# A nanobody against a Rieske domain-containing protein

The starting design is a 124-residue nanobody that rests against a Rieske domain-containing protein, using its three CDR loops and part of its framework.

Target sequence: MFIALERLINLDEGYRRSFQVAGRSLLLLVVEGQPVLLENRCPHQGASLHDASLQGRVLRCARHGVEFDLRSGQALNAQCTGLSLLHTAYDGDRIGVDL

Starting design: QVQLQESGGGLVQAGGSLKLSCTASGLISSLQLMGWFRQIARKKREFVASIRVKSGRTNYLDSVKGRFIISRDDAKNTLYLQMNSLKPEDTAVYYCAAFRRYYDYSDDGDKTYWGQGTQVTVSS

A model of the two together, with the target as the first chain:
Amino acid sequence: MFIALERLINLDEGYRRSFQVAGRSLLLLVVEGQPVLLENRCPHQGASLHDASLQGRVLRCARHGVEFDLRSGQALNAQCTGLSLLHTAYDGDRIGVDL
Amino acid sequence: QVQLQESGGGLVQAGGSLKLSCTASGLISSLQLMGWFRQIARKKREFVASIRVKSGRTNYLDSVKGRFIISRDDAKNTLYLQMNSLKPEDTAVYYCAAFRRYYDYSDDGDKTYWGQGTQVTVSS
Repeated sequence: MFIALERLINLDEGYRRSFQVAGRSLLLLVVEGQPVLLENRCPHQGASLHDASLQGRVLRCARHGVEFDLRSGQALNAQCTGLSLLHTAYDGDRIGVDL
Repeated sequence: QVQLQESGGGLVQAGGSLKLSCTASGLISSLQLMGWFRQIARKKREFVASIRVKSGRTNYLDSVKGRFIISRDDAKNTLYLQMNSLKPEDTAVYYCAAFRRYYDYSDDGDKTYWGQGTQVTVSS
């Protein structure tokens, strides 16, 4: 089932928005022109990633400073599970997710 | 208005290449994003690739990354899609699209313009 999140025209560099979808909090980012969709929950201790800082493709959780690579989802400076990255889906001029 | 005129479709064998073109005319100075989409009959129109007009940043459908290259010639107002290593599953009508951002509550807000489409058929 496709769930639309955003229009393609709105996906400018630096885009960041959270969505509540099917009981999940999702975070959509645009980094270096590429959309990245992930669960909006730091794997370390569950903090929201909405206010995380971003340097290149490294997302740094604001609560404890755990850093994650956005391509792989892997934690870079802590031993925890990685980000939950989701595949984006498309329908016409909309980006979203198939759940 | 914006008018989009596609060309370059056709029949090609699997593994082959095609280059699609799309010339934009009309009120094109406000366009911010251009892209290619494809559609098999009775299915949704699938995003293939996009390019930001000013920055040149690109985005691709995962299944075409590394095989397709979107580009734009600013002087000719022409969008291209170089399609390499074509597979039968790439068979579709390919549409050019251009996007204008909505800046206020006027009836001339955000708009998507579509070409009429060009058929690409990849035989096995």

All structures and binding effects described here are computed, not measured in a laboratory. Numbering is sequential along each chain, and residues belong to the binder unless marked as the target's.

A helical stretch of the target lies at the center of the interface. Binder L33, F37 and F47 surround target L8, while Q32, L33, F99 and R101 meet target I9. R52 hydrogen-bonds to the backbone of target L8, I9 and L11 and forms a salt bridge with target D12. To either side, K44 and R45 engage target D91 and G92, and binder residues 57–59 follow target E32–P35.

Each round mutates the best design so far, called the parent.

## The central helix and its flanks

Round 1 makes R52K, replacing the arginine that engages the target's backbone and D12. Predicted binding is greatly weakened relative to the parent, and no reliable binding position emerges. Lysine keeps the charge, so the site probably needs the reach and multiple hydrogen-bond donors of arginine's guanidinium group.

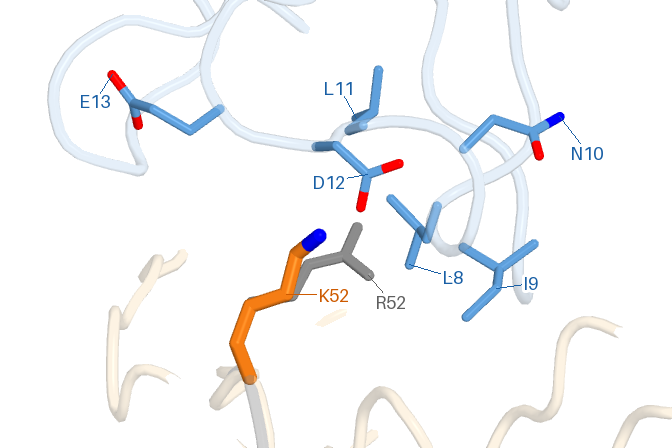
R52K overlaid on the parent's pose near target L8–E13, with the old side chain gray, the new one orange and target residues blue. Throughout, dashed lines are the polar contacts of just the one model drawn; a bond that most other predictions lack is treated as absent in the text.

Round 2 combines V53I, D107P, D110F and T112S. D110 forms a salt bridge with target R7 and T112 hydrogen-bonds to target D93; the others make no lasting contact. Carrying these mutations, the binder is predicted to bind more strongly and becomes the parent. Both polar links disappear, but F110 lies against target R7 and I9. Covering nonpolar surface may outweigh those losses, although no mutation is tested alone.

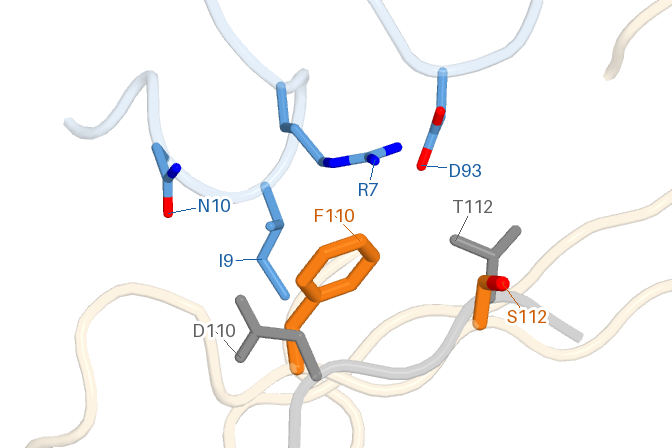
D110F and T112S with target R7, I9, N10 and D93.

Round 3 introduces R52L, N59Q, F99L and R100I. Besides the R52 network, this involves N59 against target P35, F99 against target I9 and D93, and R100 grazing target I9. The computed verdict is strongly unfavorable, with no dependable docking. Leucine cannot supply the side-chain hydrogen bonds of R52, which is one plausible cause.

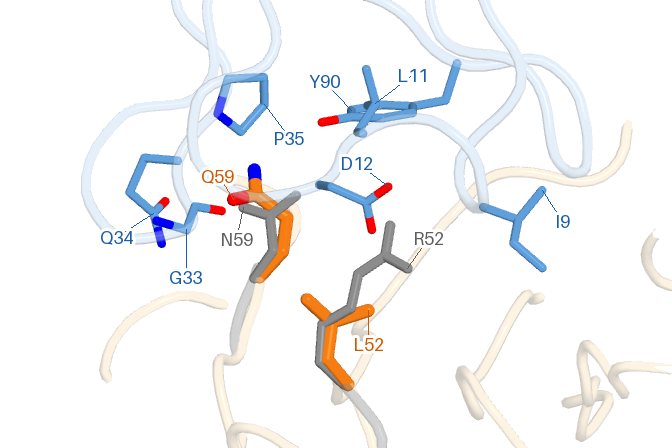
R52L and N59Q overlaid on the parent's pose near target I9, D12 and P35.

Round 4 changes the binder by R57G, T58I, N59D and F99W. R57 pairs with target E13, the T58 backbone bonds to target Q34, and N59 and F99 touch target P35 and I9, respectively. Severe predicted impairment follows, and the binder's placement is uncertain. Tryptophan may crowd the helix, or aspartate may suit the nonpolar proline poorly.

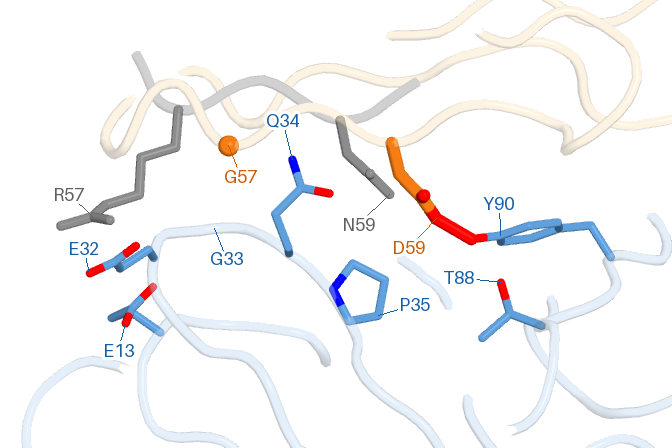
N59D and R57G with target E13, E32–P35 and Y90.

Round 5 tests S30N, L33A, F99Y and F110D. S30 has no steady partner, L33 touches target L8, and both phenylalanines meet target I9. For this set, modelled binding is far lower, without a convincing complex. Alanine and aspartate plausibly strip nonpolar cover from the helix.

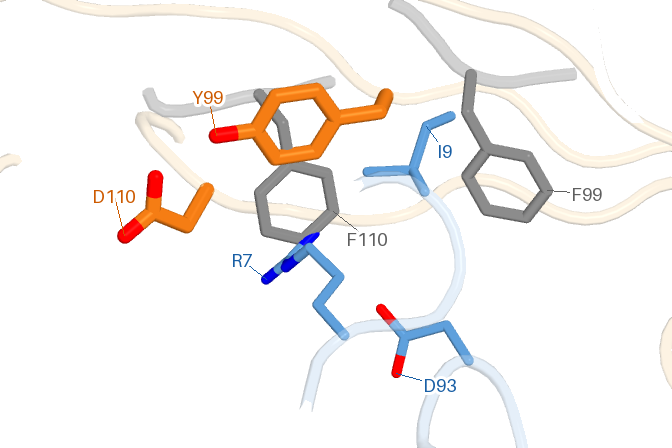
F99Y and F110D with target R7, I9 and D93.

## CDR1 and the neighboring loops

Round 6 makes L33F alone, enlarging a side chain that rests on target L8. Predicted binding is much weakened, and the binder cannot be placed reliably. Since both residues are hydrophobic, the likely problem is fitting a rigid ring into a leucine-sized space.

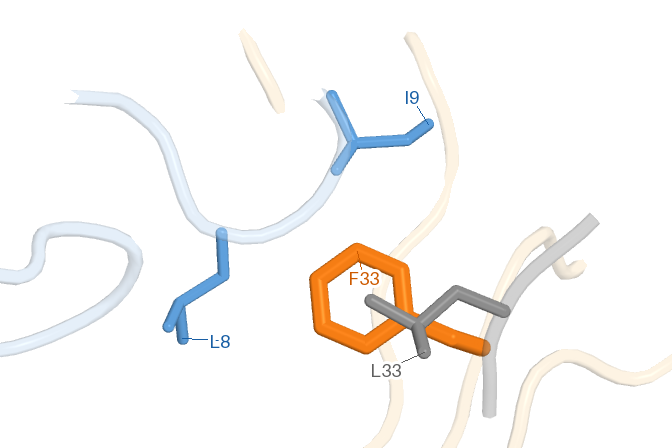
L33F with target L8 and I9.

Round 7 makes L31I at a position without sustained target contact. The computed interaction roughly matches that of the parent, which is retained. I31 also makes no steady contact, probably explaining the tolerance, though F110 loses touch with target I9.

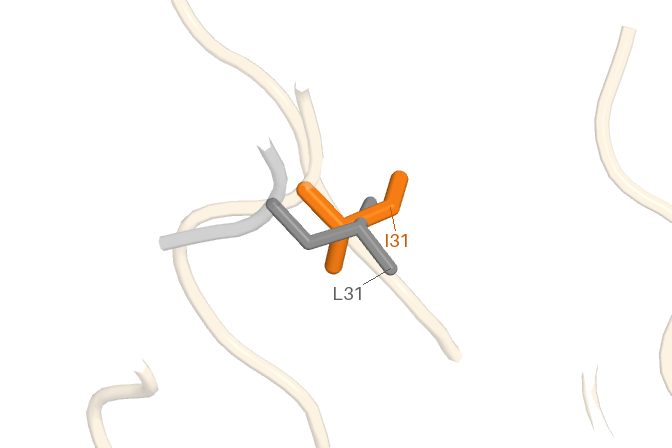
L31I, with no target residue near enough to draw.

Round 8 combines L33I, N59F, F99D and R101Q. The first three positions touch target L8, P35 and I9, respectively, while R101 bonds to target N10 and D12. The predicted verdict is strongly unfavorable, and no trustworthy arrangement appears. Among several possible causes, F99D would put negative charge beside target I9 and the acidic target D93.

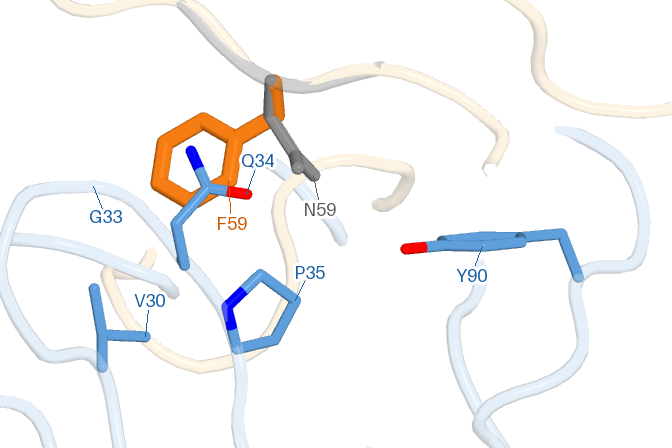
N59F overlaid on the parent's pose near target P35 and Y90.

Round 9 brings T58Y, R100P, R101S and F110I. T58 bonds to target Q34, while the other three lie along target R7, I9, N10 and D12. Impairment is predicted. The binder docks differently: Y58 has no steady contact, P100 and S101 graze the region around target T88, and the I110 backbone bonds to target Q34. An altered CDR3 may no longer support the original orientation.

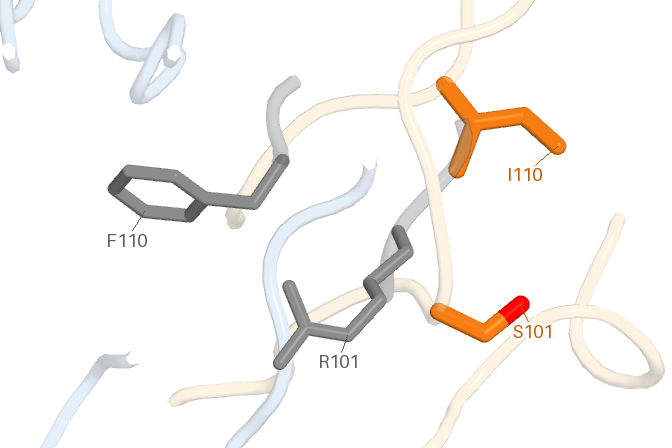
R101S and F110I, with the parent overlaid on the new pose and no target residue close enough to draw.

Round 10 tests L33F, R52L, F99L and R101E, at positions that together contact target L8 through D12. Expected binding is far lower, with no well-defined complex. L33F is already damaging alone, and exchanging two arginines for leucine and glutamate probably also disfavors the approach to target D12.

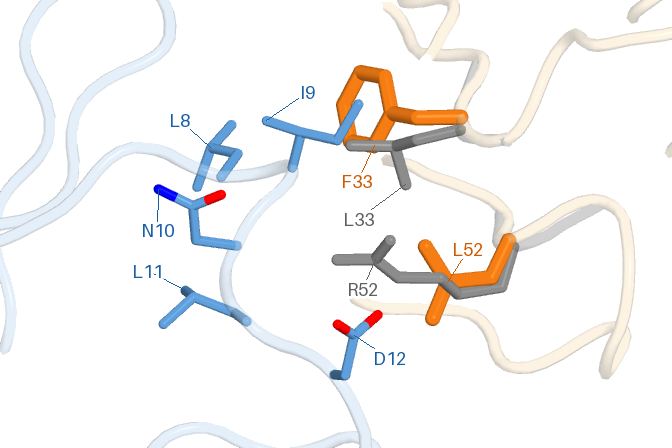
R52L and L33F overlaid on the parent's pose near target L8–D12.

## CDR2 and CDR3 on either side of the helix

Round 11 introduces S30G, R57S, N59V and Y102I. R57 reaches target E13, E32 and G33, N59 touches target P35, and the others lack steady partners. Predicted binding improves, and this design becomes the parent. S57 only brushes target G33, while V59 keeps the contact with target P35. Elsewhere, F37 gains target D93, D108 forms a salt bridge with target R7, and L61 leaves target Y90. Valine may suit the proline ring better, but the credit cannot be assigned. The salt bridge to target E13 appears dispensable here.

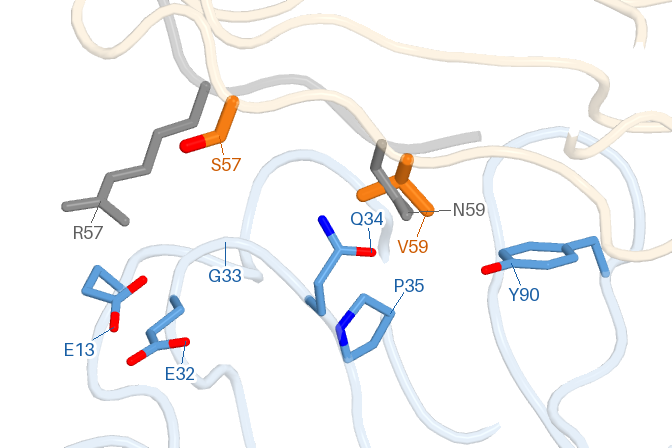
N59V and R57S with target E13, E32–P35 and Y90.

Round 12 makes R52N, shortening the residue that holds the target's backbone and D12. Carrying it, the binder forms a far weaker modelled interaction. N52 only skims target I9, L11 and D12. L33 gains target I9 and S55 bonds to target D12, but framework contacts with target D91–D93 are lost. Asparagine seems too short to hold the binder in place, and it lacks the charge.

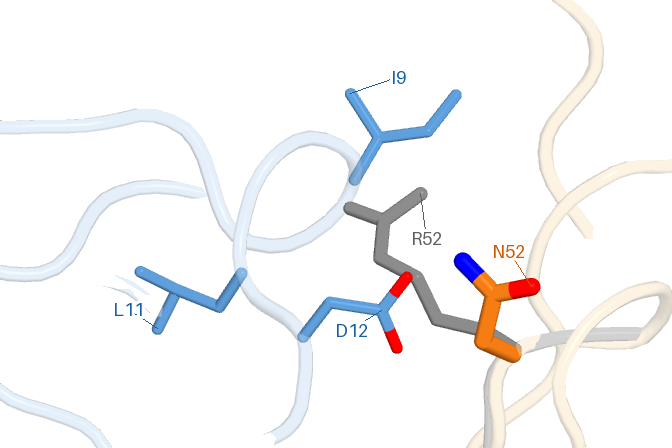
R52N near target I9, L11 and D12, with the parent overlaid on the new pose.

Round 13 combines R52I, F99K, R101T and P107L. R52 and F99 both meet target I9, while R101 and, in this parent, the P107 backbone bond to target N10. The computed verdict is strongly unfavorable, leaving the docking unresolved. Loss of R52 could suffice, judging from its single substitutions.

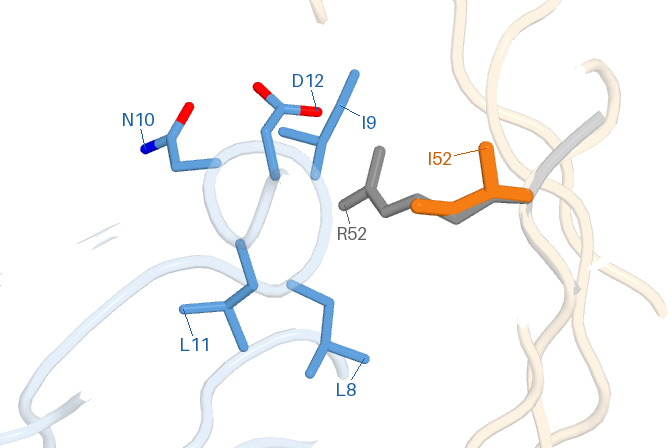
R52I overlaid on the parent's pose near target L8–D12.

Round 14 alters CDR3 by F99G, R101T, P107S and D108E. The original residues contact target I9, D93, N10 and R7. A large predicted impairment follows, with no credible placement even though R52 remains. Removing an aromatic ring and a proline may uncover target I9 and loosen the loop.

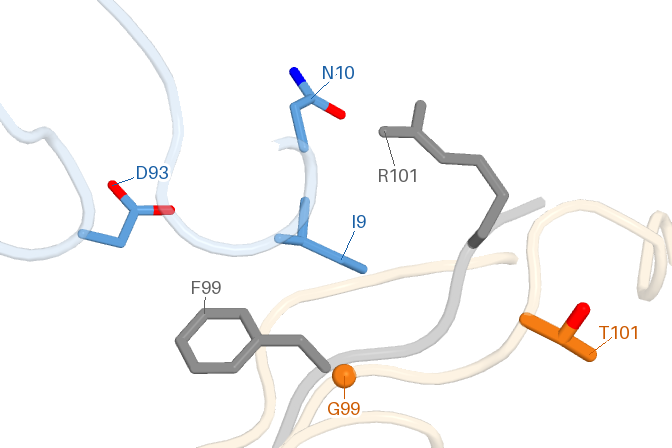
R101T and F99G overlaid on the parent's pose near target I9, N10 and D93.

## Around target I9 and D12

Round 15 makes Q32K, where glutamine only brushes target I9. For this mutation, predicted binding is higher, and the variant becomes the parent. K32 lies along target I9, hydrogen-bonds to its backbone and forms a salt bridge with target D12. Lysine's hydrocarbon stem and charged tip apparently suit a nonpolar residue with an acid nearby.

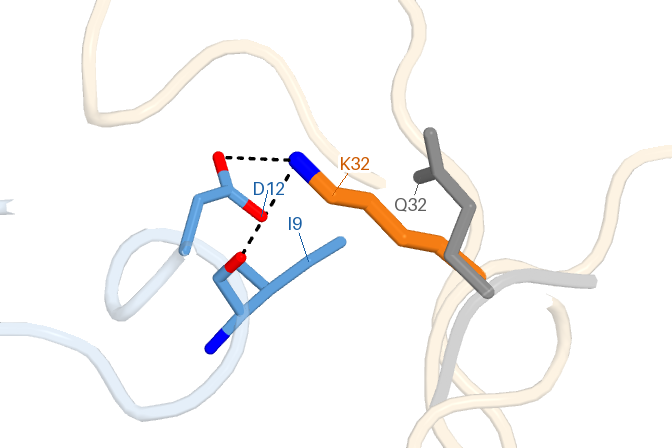
Q32K with target I9 and D12.

Round 16 tests R52Q, V59I, F99Y and R101P, whose parent residues contact target D12, P35, I9 and N10, respectively, among others. Computed binding is greatly weakened. I59 touches target P35 and Y90, Y99 retains the old contacts, and P101 meets target I9. However, Q52 scarcely reaches arginine's partners, and framework contacts with target L8, D91 and G92 are lost. Added packing seemingly cannot replace the R52 network.

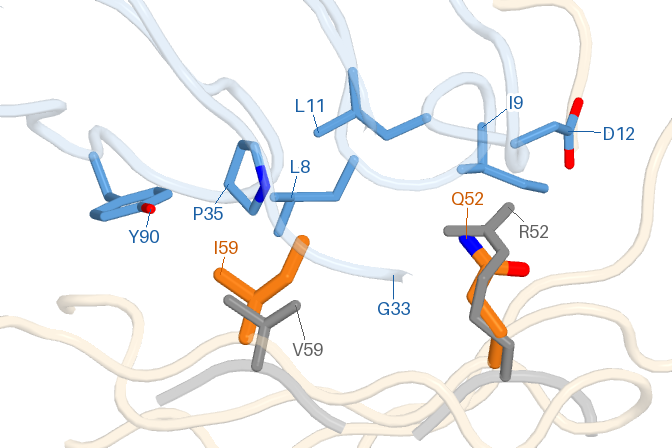
R52Q and V59I with target L8, I9, D12, P35 and Y90.

Round 17 introduces K32R, F99Y, P107G and D108Q. K32 and F99 share target I9, P107 bonds to target N10, and D108 pairs with target R7. The resulting interaction is predicted to be far weaker. R32 keeps only the salt bridge to target D12, Y99 preserves its contacts, G107 disengages, and Q108 merely grazes target N10. F37 also leaves target L8, and R45 loses its bond to target G92. Several losses probably add up.

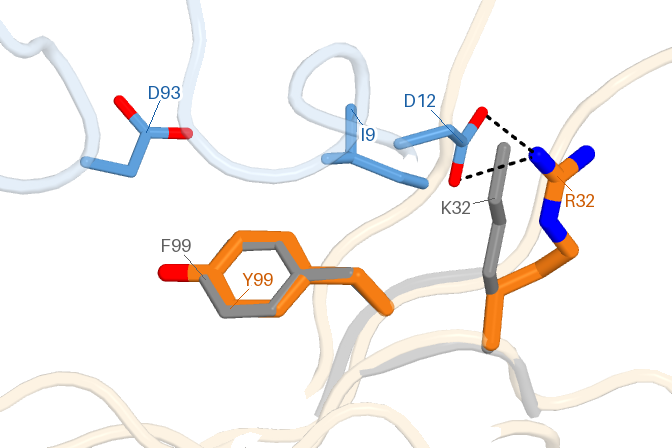
K32R and F99Y with target I9, D12 and D93.

Round 18 combines L33Y, S57G, F99G and F110N. L33 touches target L8, S57 skims target G33, and both phenylalanines cover target I9. The modelled verdict is strongly unfavorable, with no settled binding geometry. Tyrosine may crowd position 33, as inferred for phenylalanine, while target I9 would lose its aromatic cover.

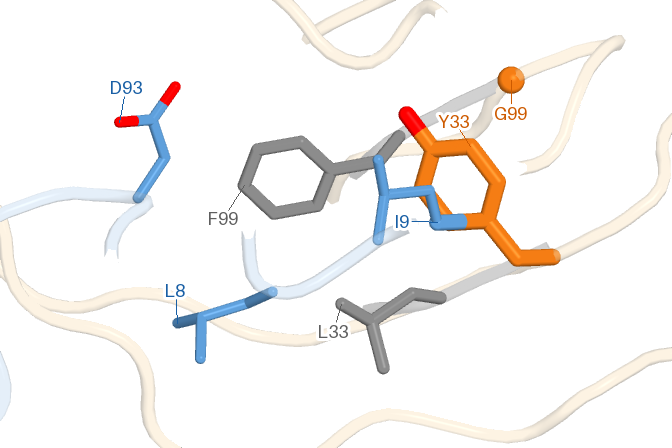
L33Y and F99G with target L8, I9 and D93.

Round 19 changes the binder by R52S, F99L, R101K and P107G. R52 grips the target's backbone and D12, F99 meets target I9 and D93, and the others bond to target N10. Severe impairment is predicted, and the complex is poorly defined. Serine probably cannot span the groups that arginine links, though the other mutations may contribute.

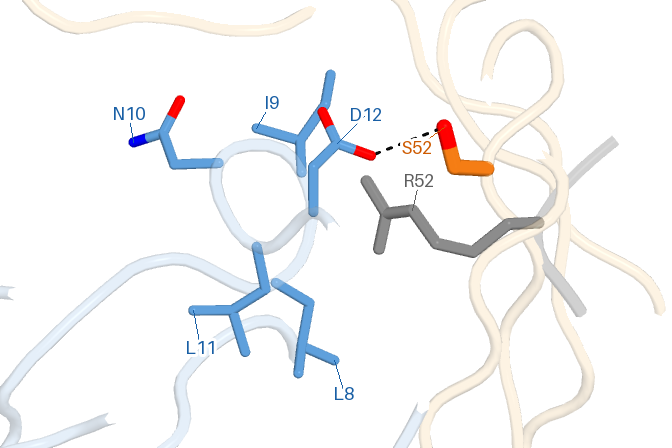
R52S with target L8–D12.

## The interface as a whole

The best design is the one from round 15, predicted to bind far better than the start. It carries V53I, D107P, D110F and T112S from round 2, then S30G, R57S, N59V and Y102I from round 11, and finally Q32K.

Final design: QVQLQESGGGLVQAGGSLKLSCTASGLISGLKLMGWFRQIARKKREFVASIRIKSGSTVYLDSVKGRFIISRDDAKNTLYLQMNSLKPEDTAVYYCAAFRRIYDYSPDGFKSYWGQGTQVTVSS

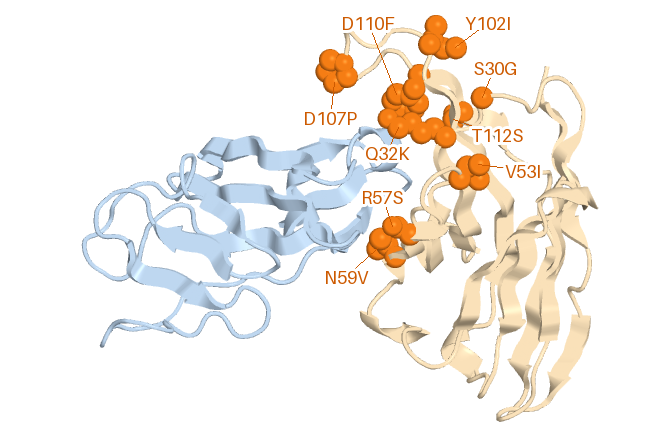
The final complex, with the target pale blue, the binder pale orange and side chains that differ from the start as orange spheres.

The predictions favor long, positively charged hydrogen-bond donors facing target D12 and the backbone of target L8, I9 and L11. Single mutations support arginine at binder position 52 and lysine at 32. Charge alone appears insufficient, since lysine cannot stand in for R52.

They also favor closely fitted hydrophobic cover: L33, F37 and F47 around target L8, and F99 and F110 over target I9. At the edges, the preferred design sets V59 against target P35 and D108 against target R7, with R101 and the P107 backbone bonding to target N10. The T58 and R45 backbones bond to target Q34 and G92. Apart from L33, these positions are never mutated alone, so their individual requirements are less certain.

On these predictions, a designer should avoid replacing R52, putting an aromatic ring at position 33, or changing F99 together with other interface residues. New peripheral contacts appear to be worth little once the hold on the central helix is lost.